The target is a DUF982 domain-containing protein from Hyphomicrobiales.

Target sequence: MRDSWETPVKVMFNGDTRDSASTMDAADCVFSCCPEESGPVYDTAMRCFAEVFDERQSPTKARDAFVELIESSPSIEIVATR

Starting antibody Fv, numbered sequentially along each chain (H: marks heavy, L: light, and target residues have no prefix): VH: QVQLQESGPGLVAPSQSLSITCTVSGFSLDLVQINWVRQPPGKGLEWLGMILSGTASAYNSALKSRLSISKDNSKSQVFLKMNSLHTDDTARYYCARVTNNAFDYWGQGTTLTVSS VL: DIVLTQSPASLSASVGETVTITCRASGNPSNDLAWYQQKQGKSPQLLVYYANNLKDGVPSRFSGSGSGTQYSLKINSLQPEDFGSYYCQHQHLSRATFGGGTKLEIK

Modelled complex:
Amino acid sequence: MRDSWETPVKVMFNGDTRDSASTMDAADCVFSCCPEESGPVYDTAMRCFAEVFDERQSPTKARDAFVELIESSPSIEIVATR
Amino acid sequence: QVQLQESGPGLVAPSQSLSITCTVSGFSLDLVQINWVRQPPGKGLEWLGMILSGTASAYNSALKSRLSISKDNSKSQVFLKMNSLHTDDTARYYCARVTNNAFDYWGQGTTLTVSS
Amino acid sequence: DIVLTQSPASLSASVGETVTITCRASGNPSNDLAWYQQKQGKSPQLLVYYANNLKDGVPSRFSGSGSGTQYSLKINSLQPEDFGSYYCQHQHLSRATFGGGTKLEIK
């Protein structure tokens, strides 16, 4: 299964922007930007990422979970999904 | 067949640094999480850290200032480095693969003795 | 971080007995709870993942159960090869935590 999203998610954190175009990119983003994050939305996203890496979940589902996590985070802002 | 094997120096003096290599075979490191665990003689298991990518890594908070985990996917190797060793760091060191949020394969472990 | 508290710390039992080891979590691990067996001088071996799924090749006399913050490993009809140490463990994609262990000894 290829871990690639057709539509990247662009976020802003501390004035810097970054693109996530895969579940691995999303994991990298979360570990960089949200090292102390916790709670049900965070836990759901992390489980979803792990399931994609185990080939038991669609990368599209991980993208949706990542977007929801970022939308719930006070320190990160979605700039674009395209 | 999935295999992991640790190799390290065996004996190291206090204040020096440890470097242990985990060599894997039978699977690719590209999207697979590797964890390091140690076990002091006669004691339980202590999680040290994990690596998924160069950015996606995490460490035991009590040891974080002394630990570094890295990998080279093309060599099928994961590296554990620990600085400023104490005699309390004497333990058997394991690397393990993650599937289903559990450590499904472990190496045989390598013993590190830190002795003055 | 979730703290895992295993009980008992040690247990003596005879071949043929049934034993239960428990693991209590300080927060809800959402069934991301594994059990490992470690025989003297050997690496740990996975028994159970996701609280109640047996790894392939593990004898059916082992079973995991629980939800919320309370989890158990049950060993029916103990065999000589079952003596050793047992650990519970929690892990998502990030940090992992082990329980303190339970040593199972022959009576």

Nothing here is measured in a laboratory: structures and outcomes alike are computational predictions.

The first mutant combines H:Ser53→Ala with H:Asn100→Arg and is predicted to bind far less tightly than the starting design. In CDR-H2, H:Ser53 hydrogen-bonds to Asp28, which alanine's side chain cannot do. In CDR-H3, H:Asn100 hydrogen-bonds to Arg56 and, through its backbone, to Asp54, so an arginine there may be repelled by Arg56. The mutant cannot be placed reliably on the target, and either mutation could be responsible.

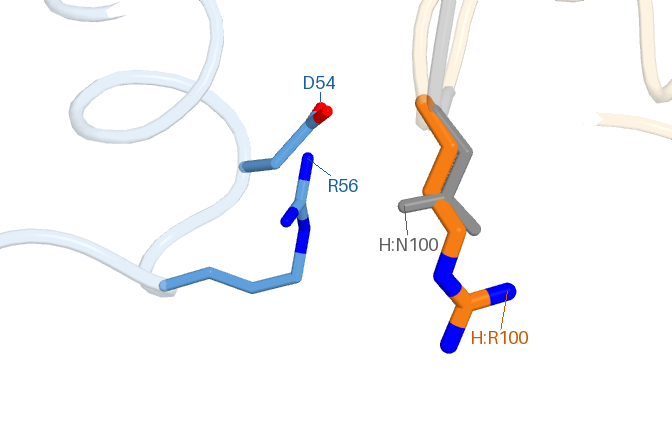
H:Asn100→Arg is overlaid on the starting pose near Asp54 and Arg56, with the old side chain gray, the new one orange and target residues blue. Only one of the repeated predictions is pictured each time, with dashes for its possible hydrogen bonds; some don't hold up in repeat predictions, and the text doesn't count them.

For H:Thr55→Val with L:Asp32→Thr, the computed effect on binding is strongly unfavorable, and no dependable complex emerges. Valine removes a hydroxyl from a CDR-H2 residue resting against Asp28, while threonine gives up a CDR-L1 salt bridge to Arg47. Either loss of polar character may contribute.

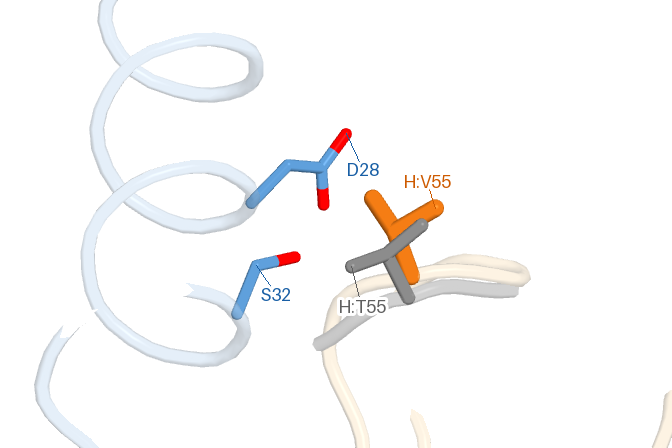
H:Thr55→Val is overlaid beside Asp28 and Ser32.

The mutant carrying H:Leu52→Ile and H:Ser53→Asp looks, in prediction, like a large step backward, with its position left uncertain. H:Leu52 lies against Met24 and Phe53, where a β-branched side chain may fit poorly. Aspartate probably turns the neighboring hydrogen bond with Asp28 into charge repulsion.

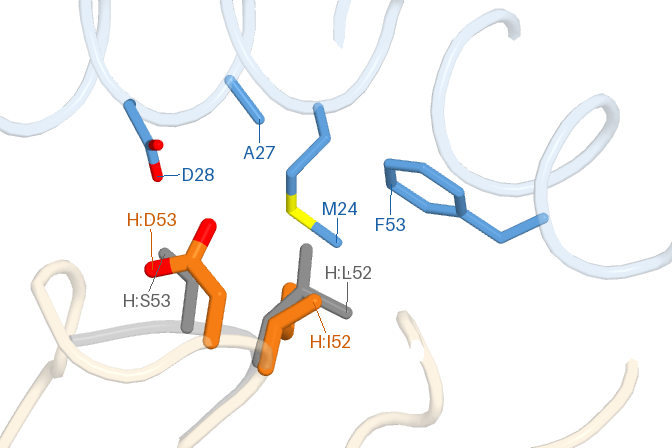
H:Leu52→Ile and H:Ser53→Asp are overlaid near Met24, Asp28 and Phe53.

Together, H:Leu52→Gly, H:Ser57→Ile and L:Ser30→Tyr are expected to make the binder stick much less tightly. Glycine removes the side chain covering Met24 and Phe53, a plausible cause. However, H:Ser57 grazes Phe31 and the L:Ser30 backbone hydrogen-bonds to Arg47, and without a trustworthy structure the effect of enlarging them is unclear.

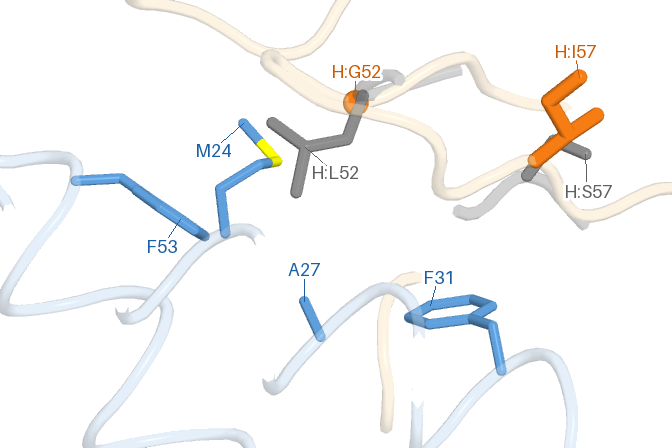
H:Leu52→Gly and H:Ser57→Ile are overlaid near Met24, Phe31 and Phe53.

With H:Gln33→Arg and H:Asn101→Gly, affinity improves in silico over the starting design. The CDR-H1 glutamine has no stable contact, whereas arginine lies against Ala50 and forms a salt bridge with Asp54. H:Asn101 only brushes those residues, but glycine hydrogen-bonds to Asp54 through its backbone. The pair probably helps by engaging this carboxylate.

Elsewhere, L:Ser30 settles against Arg47 and L:Arg95 gains a salt bridge to Asp43. H:Leu31 leaves Phe53, and L:Asp32 loses its salt bridge, which therefore seems dispensable. This mutant becomes the current lead.

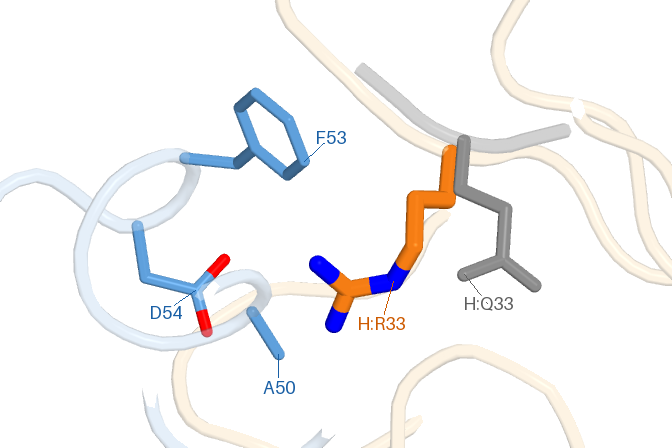
H:Gln33→Arg is shown with Ala50, Phe53 and Asp54.

Once L:Leu93→Gln is in the sequence, predicted affinity is far lower, and the binder finds no clear placement. This CDR-L3 leucine nestles among Phe31, Met46, Phe49 and Phe53. Burying a polar amide in that hydrophobic patch probably costs hydrogen bonds to water without replacing them.

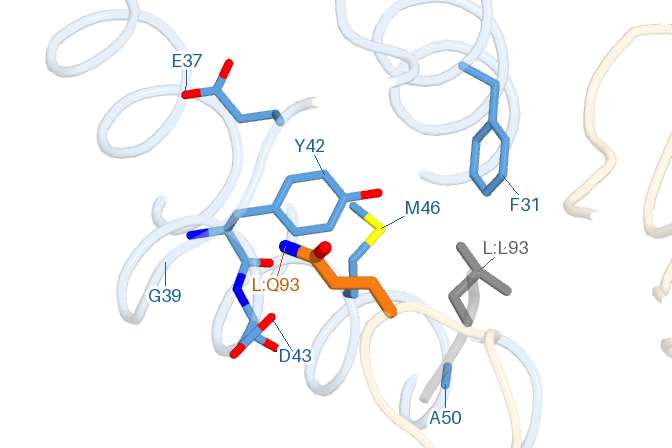
L:Leu93→Gln is overlaid near Phe31, Tyr42 and Met46.

The mutant with H:Arg33→Tyr, L:Tyr50→Lys and L:Leu93→Ile should, by prediction, bind less tightly than the current lead. It also docks differently. H:Tyr33 meets Phe31 and Met46 instead of Ala50 and Asp54, and in CDR-L2, L:Lys50 hydrogen-bonds to the Ser32 backbone, whereas tyrosine leans on Arg56. L:Ile93 shifts to Met24, Ala27, Asp28 and Phe31, with a backbone hydrogen bond to Asp28. These contacts apparently fail to repay the lost salt bridge and leucine packing.

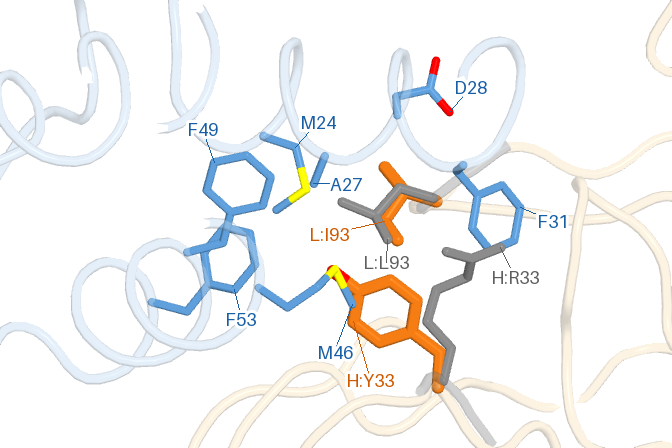
L:Leu93→Ile and H:Arg33→Tyr appear near Met24, Asp28, Phe31 and Met46, with the old binder overlaid on the new pose.

For H:Leu52→Pro, H:Asn100→Val and L:Ser30→Asn, the modelled effect is highly unfavorable for binding and leaves the docking unresolved. Proline may distort CDR-H2 beside Met24 and Phe53, valine may disturb the backbone hydrogen bond to Asp54, and asparagine may upset the fit against Arg47. Their shares cannot be separated.

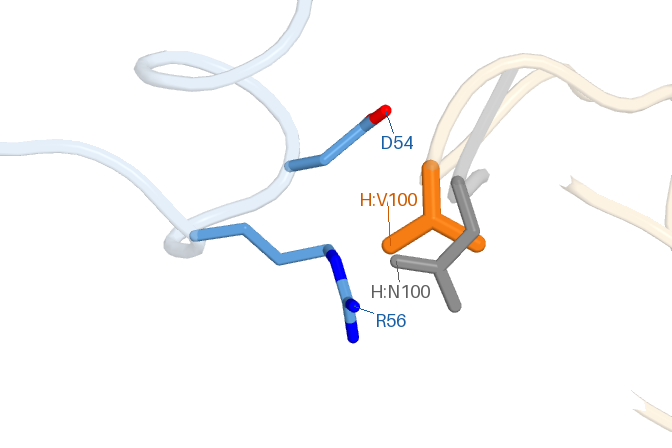
H:Asn100→Val is overlaid beside Asp54 and Arg56.

The mutant pairing H:Ser53→Leu with L:Leu93→Ile looks like a major setback in predicted binding. Leucine cannot supply serine's hydrogen bond to Asp28, and isoleucine, though hydrophobic, may have an unsuitable shape for the patch around Met46. No reliable arrangement is available to check either idea.

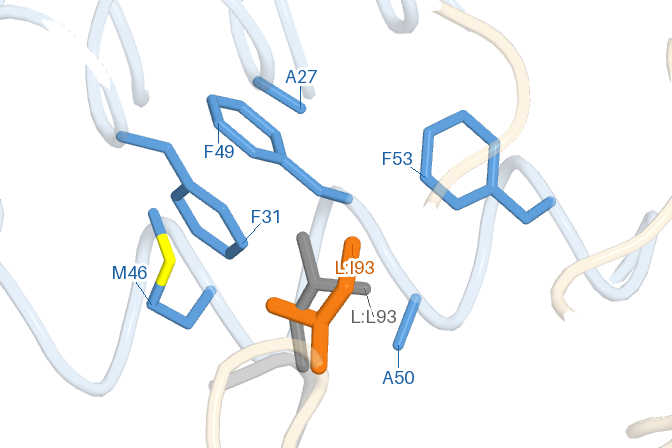
L:Leu93→Ile is shown with Phe31, Met46, Phe49 and Phe53.

Put simply, H:Ser57→Ile alone is predicted to make the binder stick more tightly. Like serine, this CDR-H2 isoleucine only skims Phe31, so local contacts do not explain the gain, although L:Tyr50 picks up a hydrogen bond to Arg56. The mutation joins the current lead, and its earlier company, H:Gly52 and L:Tyr30, now seems the likelier cause of that triple mutant's decline.

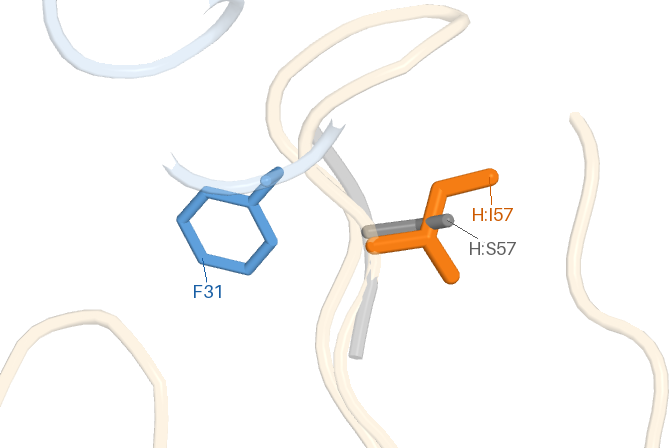
H:Ser57→Ile is shown beside Phe31.

With H:Thr55→His and L:His92→Asn, affinity declines in silico relative to the current lead. H:Thr55 sits against Asp28 and Ser32, while histidine hardly reaches Asp28. In CDR-L3, asparagine keeps the Met46 contact but loses the packing and hydrogen bond with Asp43. Other contacts shift too: H:Leu52 trades Phe53 for Phe31, and H:Arg33 leaves Ala50. Either mutation could account for the decline.

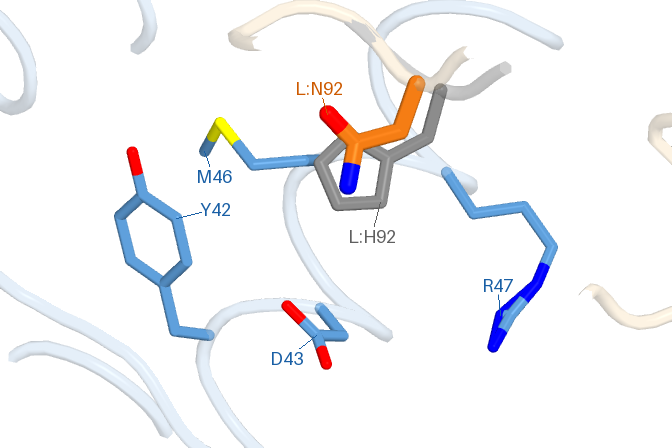
L:His92→Asn is shown with Tyr42, Asp43, Met46 and Arg47.

Once H:Leu52→Glu and H:Asn100→Ala are introduced, expected affinity is much lower, with no well-defined complex. Glutamate brings a charge to nonpolar Met24 and Phe53, which is probably costly. Alanine removes an amide that, in the current lead, only lightly touches Asp54 and Arg56.

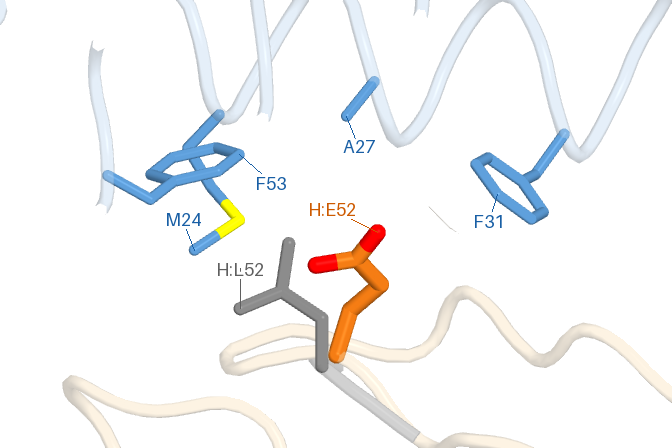
H:Leu52→Glu is overlaid near Met24, Phe31 and Phe53.

L:Leu93→Gln, now tested with H:Ile57 present, is predicted to bind far less tightly than the current lead. Placement is again uncertain, reinforcing the inference that Met46 and the surrounding phenylalanines need a nonpolar partner.

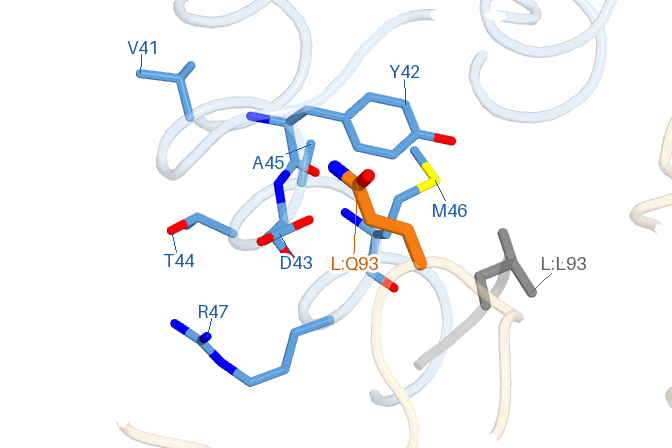
L:Leu93→Gln is overlaid near Tyr42, Asp43 and Met46.

For H:Asn100→Val alone, the computed effect on binding is sharply unfavorable, and no convincing pose results. Asparagine's faint contacts with Asp54 and Arg56 do not explain so large a loss. Perhaps a nonpolar, β-branched residue suits neither the loop's shape nor its charged neighbors.

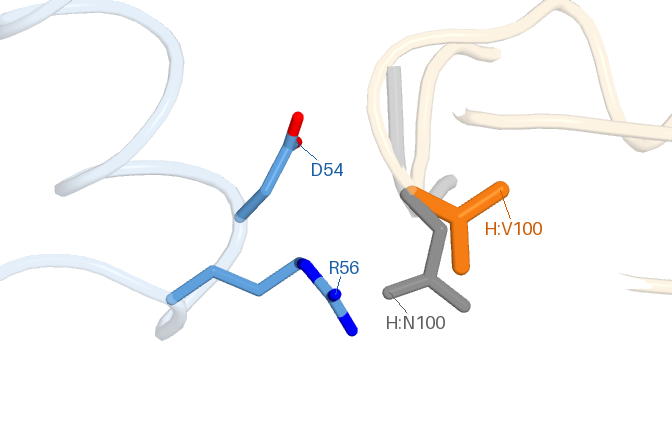
H:Asn100→Val is overlaid near Asp54 and Arg56.

The mutant combining H:Asn100→Gln, L:Ser30→Trp and L:His92→Asn looks like an improvement in predicted binding. Glutamine keeps the amide and, being longer, lies against Arg56. Tryptophan loses serine's hydrogen bond to Arg47 but maintains the packing, and aromatic rings generally pair well with arginine. L:Asn92 again keeps Met46 and releases Asp43. Nearby, L:Leu93 gains a backbone-to-backbone hydrogen bond with Met46, while L:Asp32 leaves Arg47. No single mutation can be credited, and all three enter the current lead.

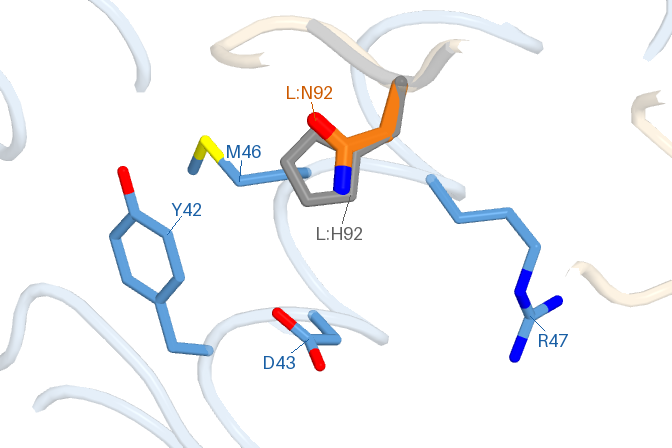
L:His92→Asn is shown beside Tyr42, Asp43, Met46 and Arg47.

This last mutant is the best overall, with a confidently modelled interface and far better predicted binding than the start. It carries H:Gln33→Arg, H:Ser57→Ile, H:Asn100→Gln, H:Asn101→Gly, L:Ser30→Trp and L:His92→Asn.

Final sequence: VH: QVQLQESGPGLVAPSQSLSITCTVSGFSLDLVRINWVRQPPGKGLEWLGMILSGTAIAYNSALKSRLSISKDNSKSQVFLKMNSLHTDDTARYYCARVTQGAFDYWGQGTTLTVSS VL: DIVLTQSPASLSASVGETVTITCRASGNPWNDLAWYQQKQGKSPQLLVYYANNLKDGVPSRFSGSGSGTQYSLKINSLQPEDFGSYYCQHQNLSRATFGGGTKLEIK

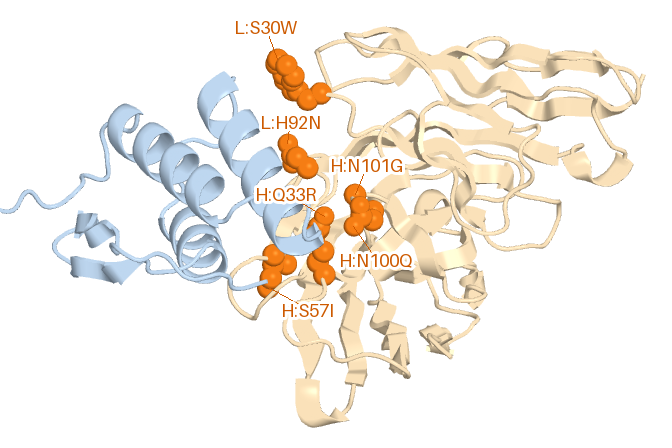
The final complex shows the target in pale blue, the binder in pale orange and the mutated side chains as orange spheres.

Against this target, the predictions favor a hydrophobic center: L:Leu93 among Phe31, Met46, Phe49 and Phe53, and H:Leu52 on Met24 and Phe53. Around it, they favor small hydroxyl residues, H:Ser53 and H:Thr55, beside Asp28, the pair H:Arg33 and H:Gly101 at Asp54, and an amide at H:100 beside Arg56. H:Ile57 helps for unclear reasons, and L:Trp30 is accommodated against Arg47.

The clearest choices to avoid are polar glutamine at L:93 and valine at H:100, each of which sharply lowers predicted binding alone. Replacing H:Leu52, H:Ser53 or H:Thr55, or putting isoleucine at L:93, also looks unfavorable, though that evidence comes only from combined mutations.